Biochemist: Our target is the plasmid stabilization protein from Novosphingobium, possibly one domain of it, and the binder is an antibody Fv. What does the site look like?
Target: MTFRIERADAARDDLLQIWETIAVEDEATADRQVQRIAEAMTVLADHPRIGPSRDDLRLGLRAFLRTPYLIFYDVDDDSRVVRIVRVIDARRDLEAEFGS
Starting design, heavy then light chain: VH: EVQLVESGGGLVKPGGSLRLSCAASGYTFTRYDIHWVRQAPGKGLEWIGYITPYDGETHYNEKFKTRFTISVDKAKNSAYLQMNSLRAEDTAVYYCTRGISLSTLIDYWGQGTLVTVSS VL: DIQMTQSPSSLSASVGDRVTITCRASEDVFGNLAWYQQKPGKVPKLLIYDADELETGVPSRFSGTGSGTDYTLTISSLQPEDVATYFCQQYLRVPATFGQGTKLEIK

Co-folded model of the target and the binder:
């Protein structure tokens, strides 16, 4: 049974920032990267626990890589929701990014 | 330019120990993970484990977990592989590699250092 | 552990040929698959990540496809400098695991 995807405000801001950053050089590339991330989210809807647990960063957190981006999410079984918390470039200092 | 330079390989007798070093440069050391991978002569690649330099978290292939230890010195931009209780089958080229954080995807490989375990 | 099986173990082809190398995972890796090239006497180099994305600087004659458990590396027109051993790697689960390698030679 497929879970529903919800995006936190911070994740929507992350996606917009990703698109804007790439689009300065090439809007088609920006569109493709955002589409790749969205496609990865549909994988999470079908397989909510595929991403390894990242309780070391935040209790209940999971991460799924779609290179170079880490999709951070949690799973609510009661409501059957995969909540996308953040989408972060994996080449950044993750504690600095996750502290907020 | 990314560089990963291994050192410390050589000849060691069975049962011995050896410490390999990896000096990293050309990128922000704490933003990527360091993996050790080995390749026995004429054979394929075998993943040993990785360390996250930021916080020192390690993850190991279970095969090596009791004998091999990965560590990092952030001040020196360096990683280490401590190998104990070495056996002939540990003879290989040992690669220091750079990985995308929080995954096992490897994007850069060092030149490797040869470890020969022989009586 | 997720086991990766490559085929063929070796092959010989002519300059200009289309070459395909396959990699099968023992379970779905959800596109978390990389291809590496190791030229004789050299270290491995990342060619393709996420099953079908070319690493920067890799010639466009290289491509990757696949999903689920079955993945393919293709060289559309073989060049002399493509002589190498090719490895696939899954990066979905610890431990990372590699295929046995495919040695590619020019006839």

Structural biologist: It mixes greasy and charged surface. L65, L70 and F72 on strands and L94 and F98 on a helix offer hydrophobic contacts, while R32, R36, R91 and R92 bring positive charge, and D56, D93 and E95 negative charge. The heavy chain covers L70, F72 and the 91–95 stretch; the light chain covers V43, H47, I50 and the R32/R36 pair. Residues are numbered sequentially along each chain. Every structure and binding effect we discuss is a computer prediction; none has been measured in a laboratory.

Biochemist: Take the starting design as the reference. The first design has two light-chain swaps, F30I in CDR-L1 and Y91F in CDR-L3. What happens?

Structural biologist: Predicted affinity decreases sharply, so the reference stays. Light F30 rests on the target's V43, H47 and I50, and light Y91 on L65. With both swaps, the model no longer settles on a trustworthy pose. Isoleucine lacks the flat ring of phenylalanine, which may cost contact in that pocket, but the two effects can't be separated.

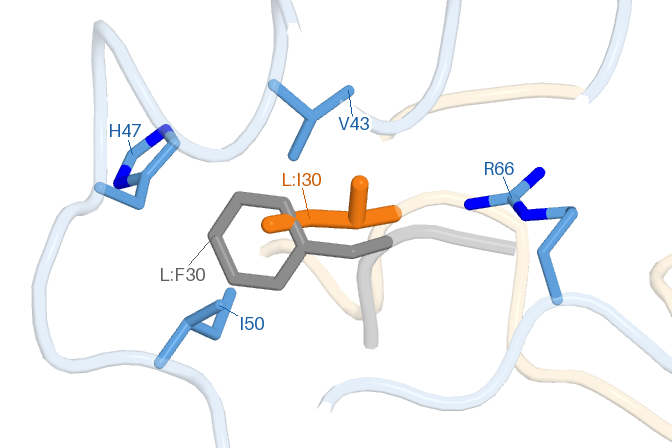
Light F30I beside the target's V43, H47, I50 and R66, with the old side chain gray, the new one orange and the target's residues blue. Here and below, any dashes link polar atoms that lie close in one sampled model; only those that persist from model to model count as bonds in the text.

Biochemist: Next, heavy Y32V in CDR-H1, heavy S103T in CDR-H3 and light Y91H, together.

Structural biologist: This combination is computed to be strongly unfavorable, and the reference is unchanged. Heavy Y32 lies against the target's R91, light Y91 against L65, and heavy S103 only grazes L65. The variant's placement is too uncertain to read new contacts. Valine is smaller than tyrosine and has no ring to lay over an arginine, a possible part of the loss.

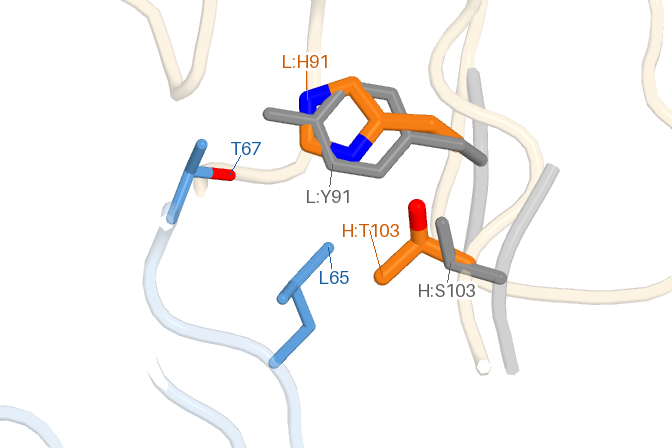
Light Y91H and heavy S103T near the target's L65 and T67, with the variant laid onto the earlier design's pose.

Biochemist: What about three CDR-H3 swaps in the heavy chain: I100V, L102Y and S103T?

Structural biologist: Predicted binding is much weaker, and we keep the reference. Heavy L102 is the loop's main hydrophobic contact, touching the target's R54, L70, F72 and L94, while heavy I100 meets L65. No reliable arrangement replaces them. Tyrosine is bulkier and more polar than leucine, so it may suit that greasy patch poorly, though any of the three could be responsible.

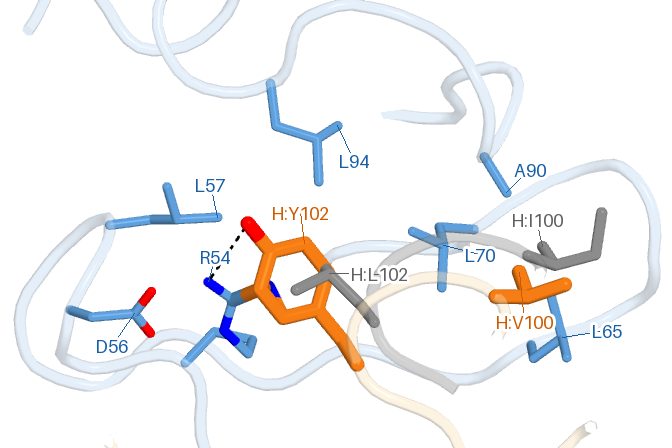
Heavy L102Y and I100V near the target's R54, D56, L57, L65, L70, A90 and L94.

Biochemist: Now heavy S101P in CDR-H3, with light Y49E in the framework and light Y91R.

Structural biologist: The modelled interaction gets far weaker, so nothing carries forward. Heavy S101 makes only slight contact with the target's L70, A90 and L94; light Y49 sits on T67 and light Y91 on L65. The new pose can't be trusted. One plausible factor is that arginine puts a charge where tyrosine had met a leucine, but the trial doesn't single it out.

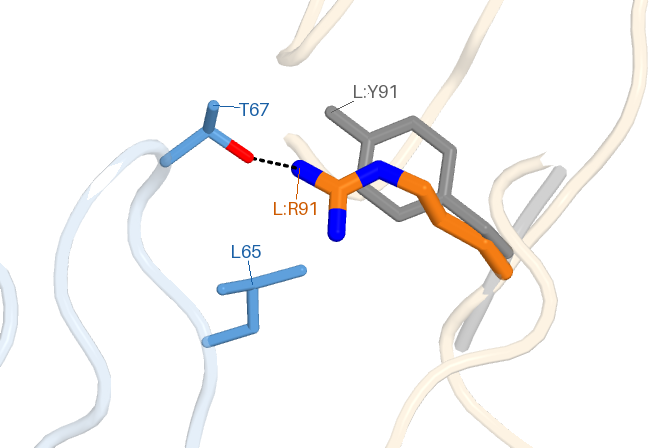
Light Y91R near the target's L65 and T67.

Biochemist: And heavy I100V with heavy L105Y, both in CDR-H3, plus light Y49L?

Structural biologist: That set is predicted to be strongly deleterious, and the reference holds. Heavy I100 and L105 both touch the target's L65, and L105 also shares T67 with light Y49. The model gives no dependable view of the replacements. All three swaps change side-chain size at a shared patch, so a disturbed fit is a reasonable guess, not a demonstrated cause.

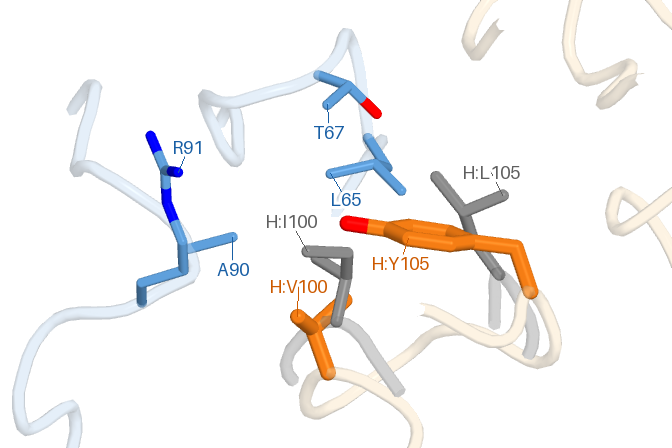
Heavy L105Y and I100V near the target's L65, T67, A90 and R91.

Biochemist: The next design changes heavy Y54R in CDR-H2, heavy I100L and light E53N in CDR-L2.

Structural biologist: On balance it is predicted to be neutral, so the reference is kept. Heavy Y54 contacts the target's E95; arginine there forms a salt bridge with D93 instead. Heavy L100 shifts from L65 to R91. Light E53, however, gives up salt bridges with R32 and R36, and heavy R31 loses R92. Charge pairing gained on one side and lost on the other could roughly cancel.

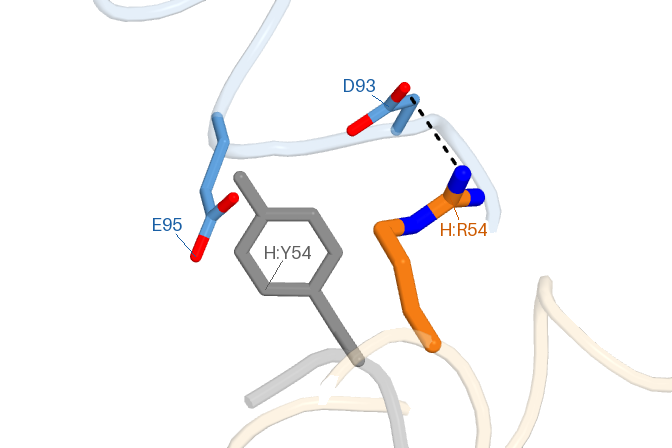
Heavy Y54R near the target's D93 and E95.

Biochemist: Same CDR-H2 position, different residue: heavy Y54W, together with heavy E57N.

Structural biologist: Predicted affinity increases by a large margin, and this design becomes the reference. Heavy Y54 touched only the target's E95, whereas W54 reaches L57, E95, F98 and G99. Heavy E57 had no steady contact, and N57 hydrogen-bonds to D56. Tryptophan's large aromatic surface suits the hydrophobic residues here, and asparagine removes a negative charge near an aspartate. The pair was tested together, so the credit is shared.

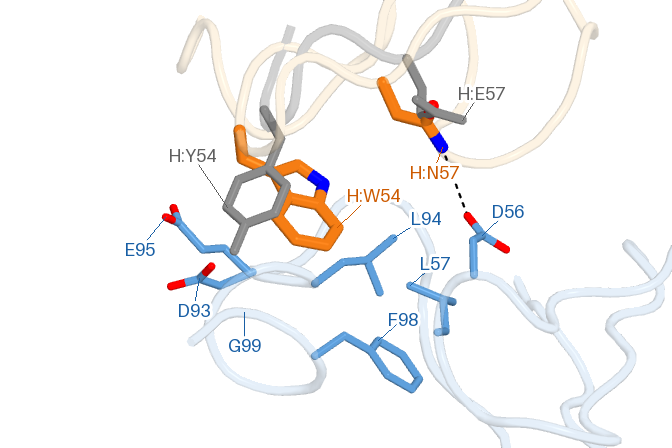
Heavy Y54W and E57N near the target's D56, L57, D93, L94, E95, F98 and G99.

Biochemist: Starting from that new reference, what do heavy W54H and light Y91M do?

Structural biologist: They are computed to be highly unfavorable together, and the reference keeps W54 and Y91. The tryptophan's contacts with the target's L57, E95, F98 and G99 are no longer confidently placed, nor is the light-chain contact with L65. Histidine is smaller and more polar than tryptophan, so it probably covers less of the greasy surface, but methionine at light 91 may matter too.

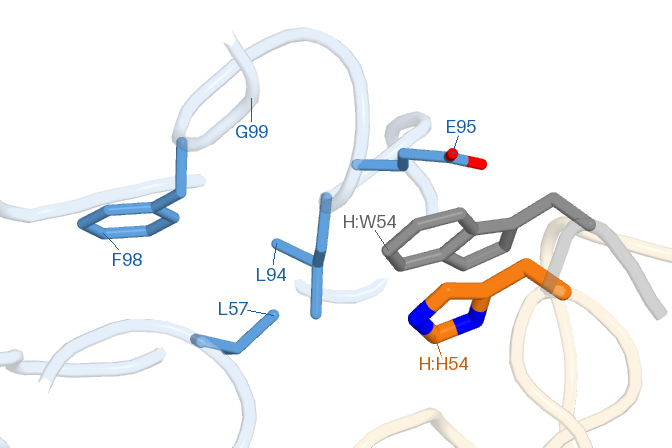
Heavy W54H near the target's L57, L94, E95, F98 and G99.

Biochemist: Here is a single swap, heavy S101Q in CDR-H3.

Structural biologist: The modelled interaction gets plainly stronger, and Q101 joins the reference. Heavy S101 had only brushed the target's L70, A90 and L94. The longer glutamine side chain hydrogen-bonds to the backbone of A90 and R92 and rests on L94, which heavy W54 now also touches. Because nothing else changed, the gain belongs to this swap; the added reach and polar group likely explain it.

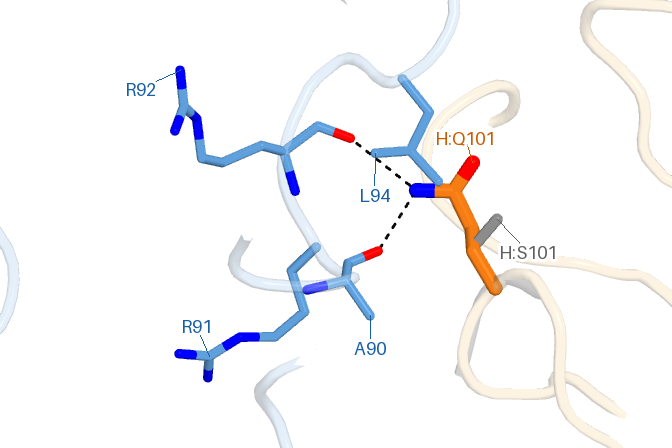
Heavy S101Q near the target's A90, R91, R92 and L94.

Biochemist: Another single swap in that loop: heavy L102W.

Structural biologist: Predicted binding is far weaker, so L102 stays. The tryptophan is confidently placed and still touches the target's L70 and L94, adding R54 and L57, but it loses F72. Elsewhere, heavy W54 loses L57, and light F30 and L92 both lose F64. The bulkier side chain seems to disturb its neighbors, so more surface isn't automatically better.

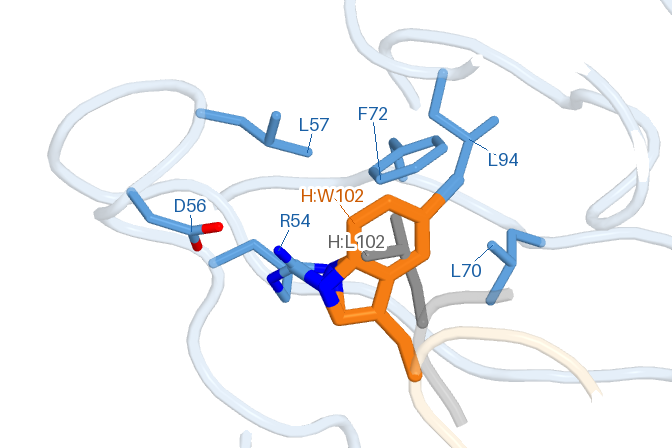
Heavy L102W near the target's R54, D56, L57, L70, F72 and L94.

Biochemist: Over to the light chain, with D50N alone in CDR-L2.

Structural biologist: It is predicted to be strongly deleterious, and the reference is unchanged. Asparagine keeps the hydrogen bonds to the target's T67, side chain and backbone, and even touches R66. Yet light E53 loses its salt bridge with R32, and light F30 and L92 lose F64. What the swap removes is a negative charge in an arginine-rich area, which probably matters more than the retained hydrogen bonds.

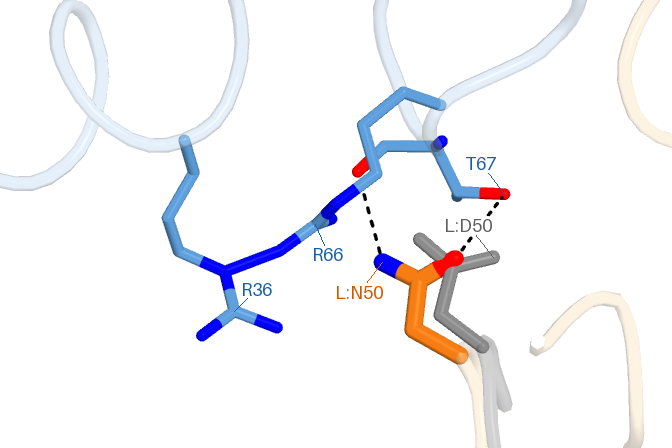
Light D50N near the target's R36, R66 and T67.

Biochemist: And light D50T, also alone?

Structural biologist: Predicted affinity again drops heavily, and D50 remains in the reference. Here the model can't even place the interface with confidence, so the fate of the T67 contacts is unknown. Threonine, like asparagine, is uncharged, and losing the negative charge beside the target's arginines is an explanation that fits both swaps.

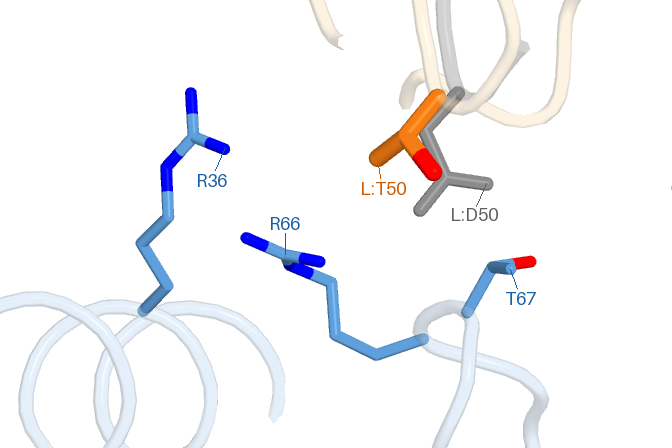
Light D50T near the target's R36, R66 and T67.

Biochemist: Next come heavy T28I and R31H in CDR-H1, with light G31L in CDR-L1.

Structural biologist: The trio is predicted to be beneficial, a plain gain, and becomes the reference. Heavy R31 rested on the target's R92 and D93; H31 keeps both and adds a hydrogen bond to the backbone of R91. Heavy I28 has no steady contact, and light L31 only skims R66. Replacing an arginine close to other arginines may ease repulsion, but the swaps weren't tested separately.

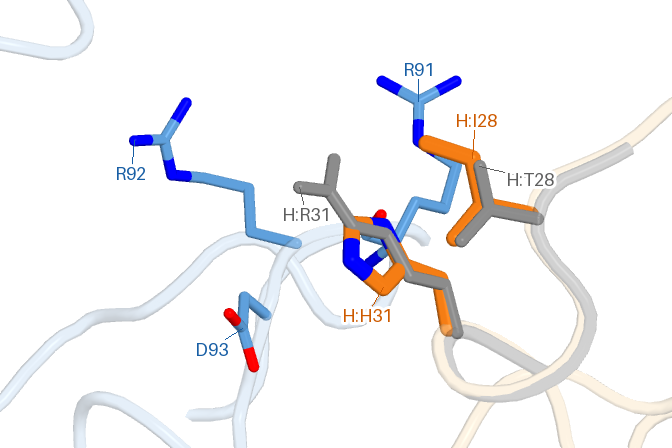
Heavy R31H and T28I near the target's R91, R92 and D93.

Biochemist: On that background, consider heavy N57P, heavy S103I and light N32D.

Structural biologist: The result is computed to be very unfavorable, so none is adopted. All three original residues sit at the edge of contact: heavy N57 near the target's D56, heavy S103 near R54 and L65, light N32 near F64 and L65. The variant has no dependable pose. Proline's rigidity might disturb CDR-H2, but the contacts don't identify a cause.

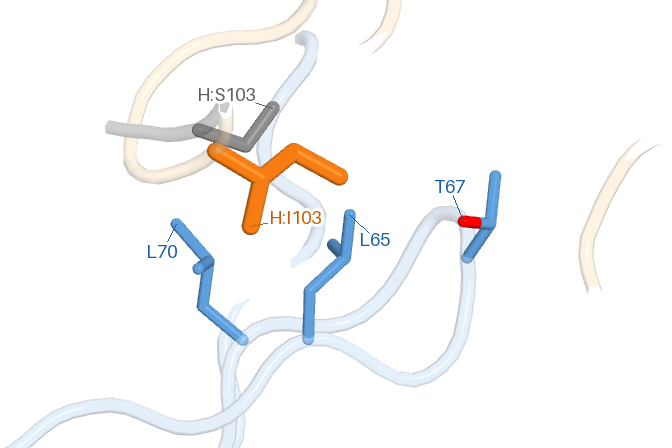
Heavy S103I near the target's L65, T67 and L70, with the variant laid onto the earlier design's pose.

Biochemist: What about heavy L105K with light Y49F?

Structural biologist: Predicted binding is weaker, though the fall is less severe than a collapse, and the reference stays. Heavy K105 still touches the target's L65 and T67, and light F49 still touches T67. The one listed loss is heavy Q101's packing on A90. Contacts alone explain little; placing a charged lysine against a leucine is a possible penalty.

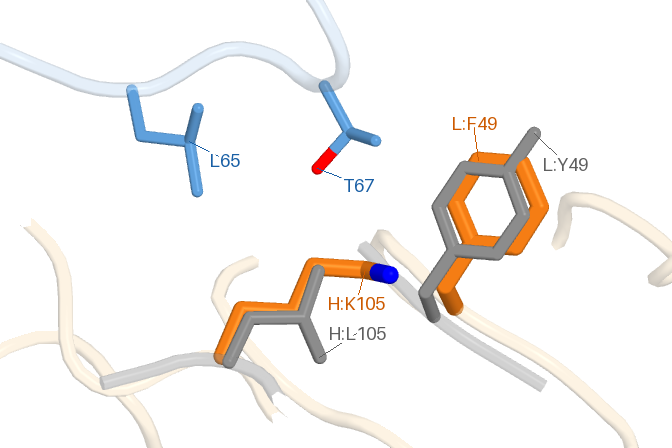
Heavy L105K and light Y49F near the target's L65 and T67.

Biochemist: Then heavy Y32D, heavy Q101M and light L31W.

Structural biologist: The modelled interaction gets much weaker, and the reference is retained. Heavy Y32 sits on the target's R91, and Q101 holds the backbone of A90 and R92. No trustworthy pose shows what replaces them. Methionine can't make glutamine's side-chain hydrogen bonds, a likely contributor, but the other two swaps may also count.

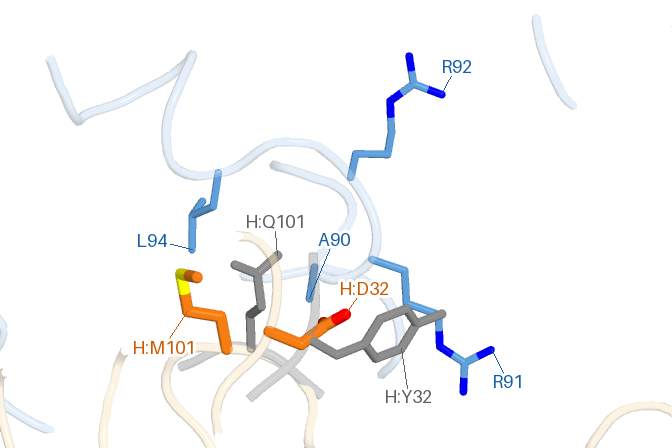
Heavy Q101M and Y32D near the target's A90, R91, R92 and L94.

Biochemist: And two light-chain swaps, Y49R and Y91S?

Structural biologist: Together they are predicted to be severely deleterious, so the reference stands. The tyrosines rest on the target's T67 and L65, and neither contact can be confidently traced afterward. Serine is far smaller than tyrosine and arginine adds positive charge near an already positive surface; either could hurt.

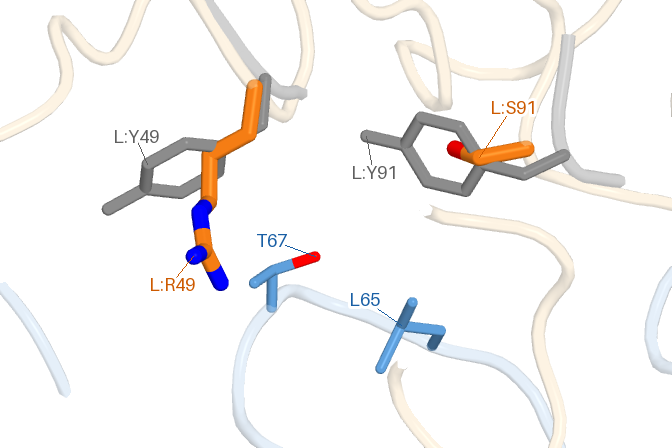
Light Y49R and Y91S near the target's L65 and T67, with the variant laid onto the earlier design's pose.

Biochemist: So which design is best overall, and what does it carry?

Structural biologist: The one that took on heavy T28I and R31H with light G31L. It also holds heavy Y54W, E57N and S101Q, and its predicted affinity is far above the starting design's.
Best design, heavy then light chain: VH: EVQLVESGGGLVKPGGSLRLSCAASGYIFTHYDIHWVRQAPGKGLEWIGYITPWDGNTHYNEKFKTRFTISVDKAKNSAYLQMNSLRAEDTAVYYCTRGIQLSTLIDYWGQGTLVTVSS VL: DIQMTQSPSSLSASVGDRVTITCRASEDVFLNLAWYQQKPGKVPKLLIYDADELETGVPSRFSGTGSGTDYTLTISSLQPEDVATYFCQQYLRVPATFGQGTKLEIK

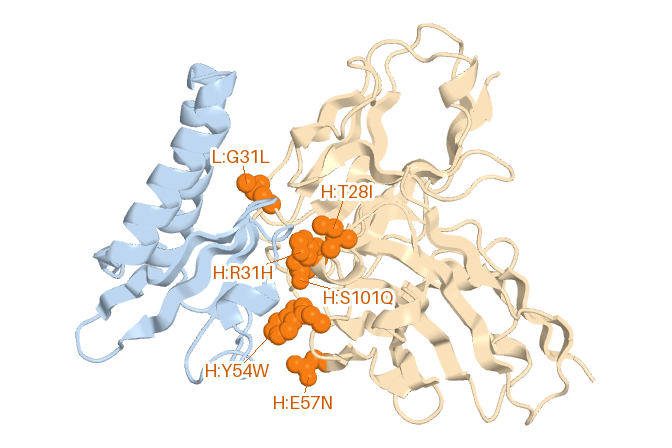
The whole final complex, target pale blue and binder pale orange, with the side chains that differ from the start as orange spheres.

Biochemist: What does this target want from a binder?

Structural biologist: The predictions favor a broad aromatic at heavy 54, where tryptophan covers the target's L57, L94, E95 and F98; arginine there came out even in a mixed design, and histidine fared badly in another. At heavy 101 they favor glutamine, long and polar enough to hold the backbone of A90 and R92. That is the clearest gain, since it was tested alone. Heavy 102 wants leucine against L70, F72 and L94: tryptophan alone fails, and tyrosine fails in company.

On the light chain, keep a negative charge at 50, where both neutral replacements fail alone. E53 pairs with R32 and R36, so an acid looks sensible there, though its only replacement came in a mixed, neutral design. Tyrosine at light 91 and 49, phenylalanine at light 30, tyrosine at heavy 32 and leucine at heavy 105 are best left in place, with less certainty, because their replacements were always tested in groups. Histidine at heavy 31 looks favorable with the same caution. Above all, avoid oversized side chains at heavy 102 and the loss of negative charge facing the arginines.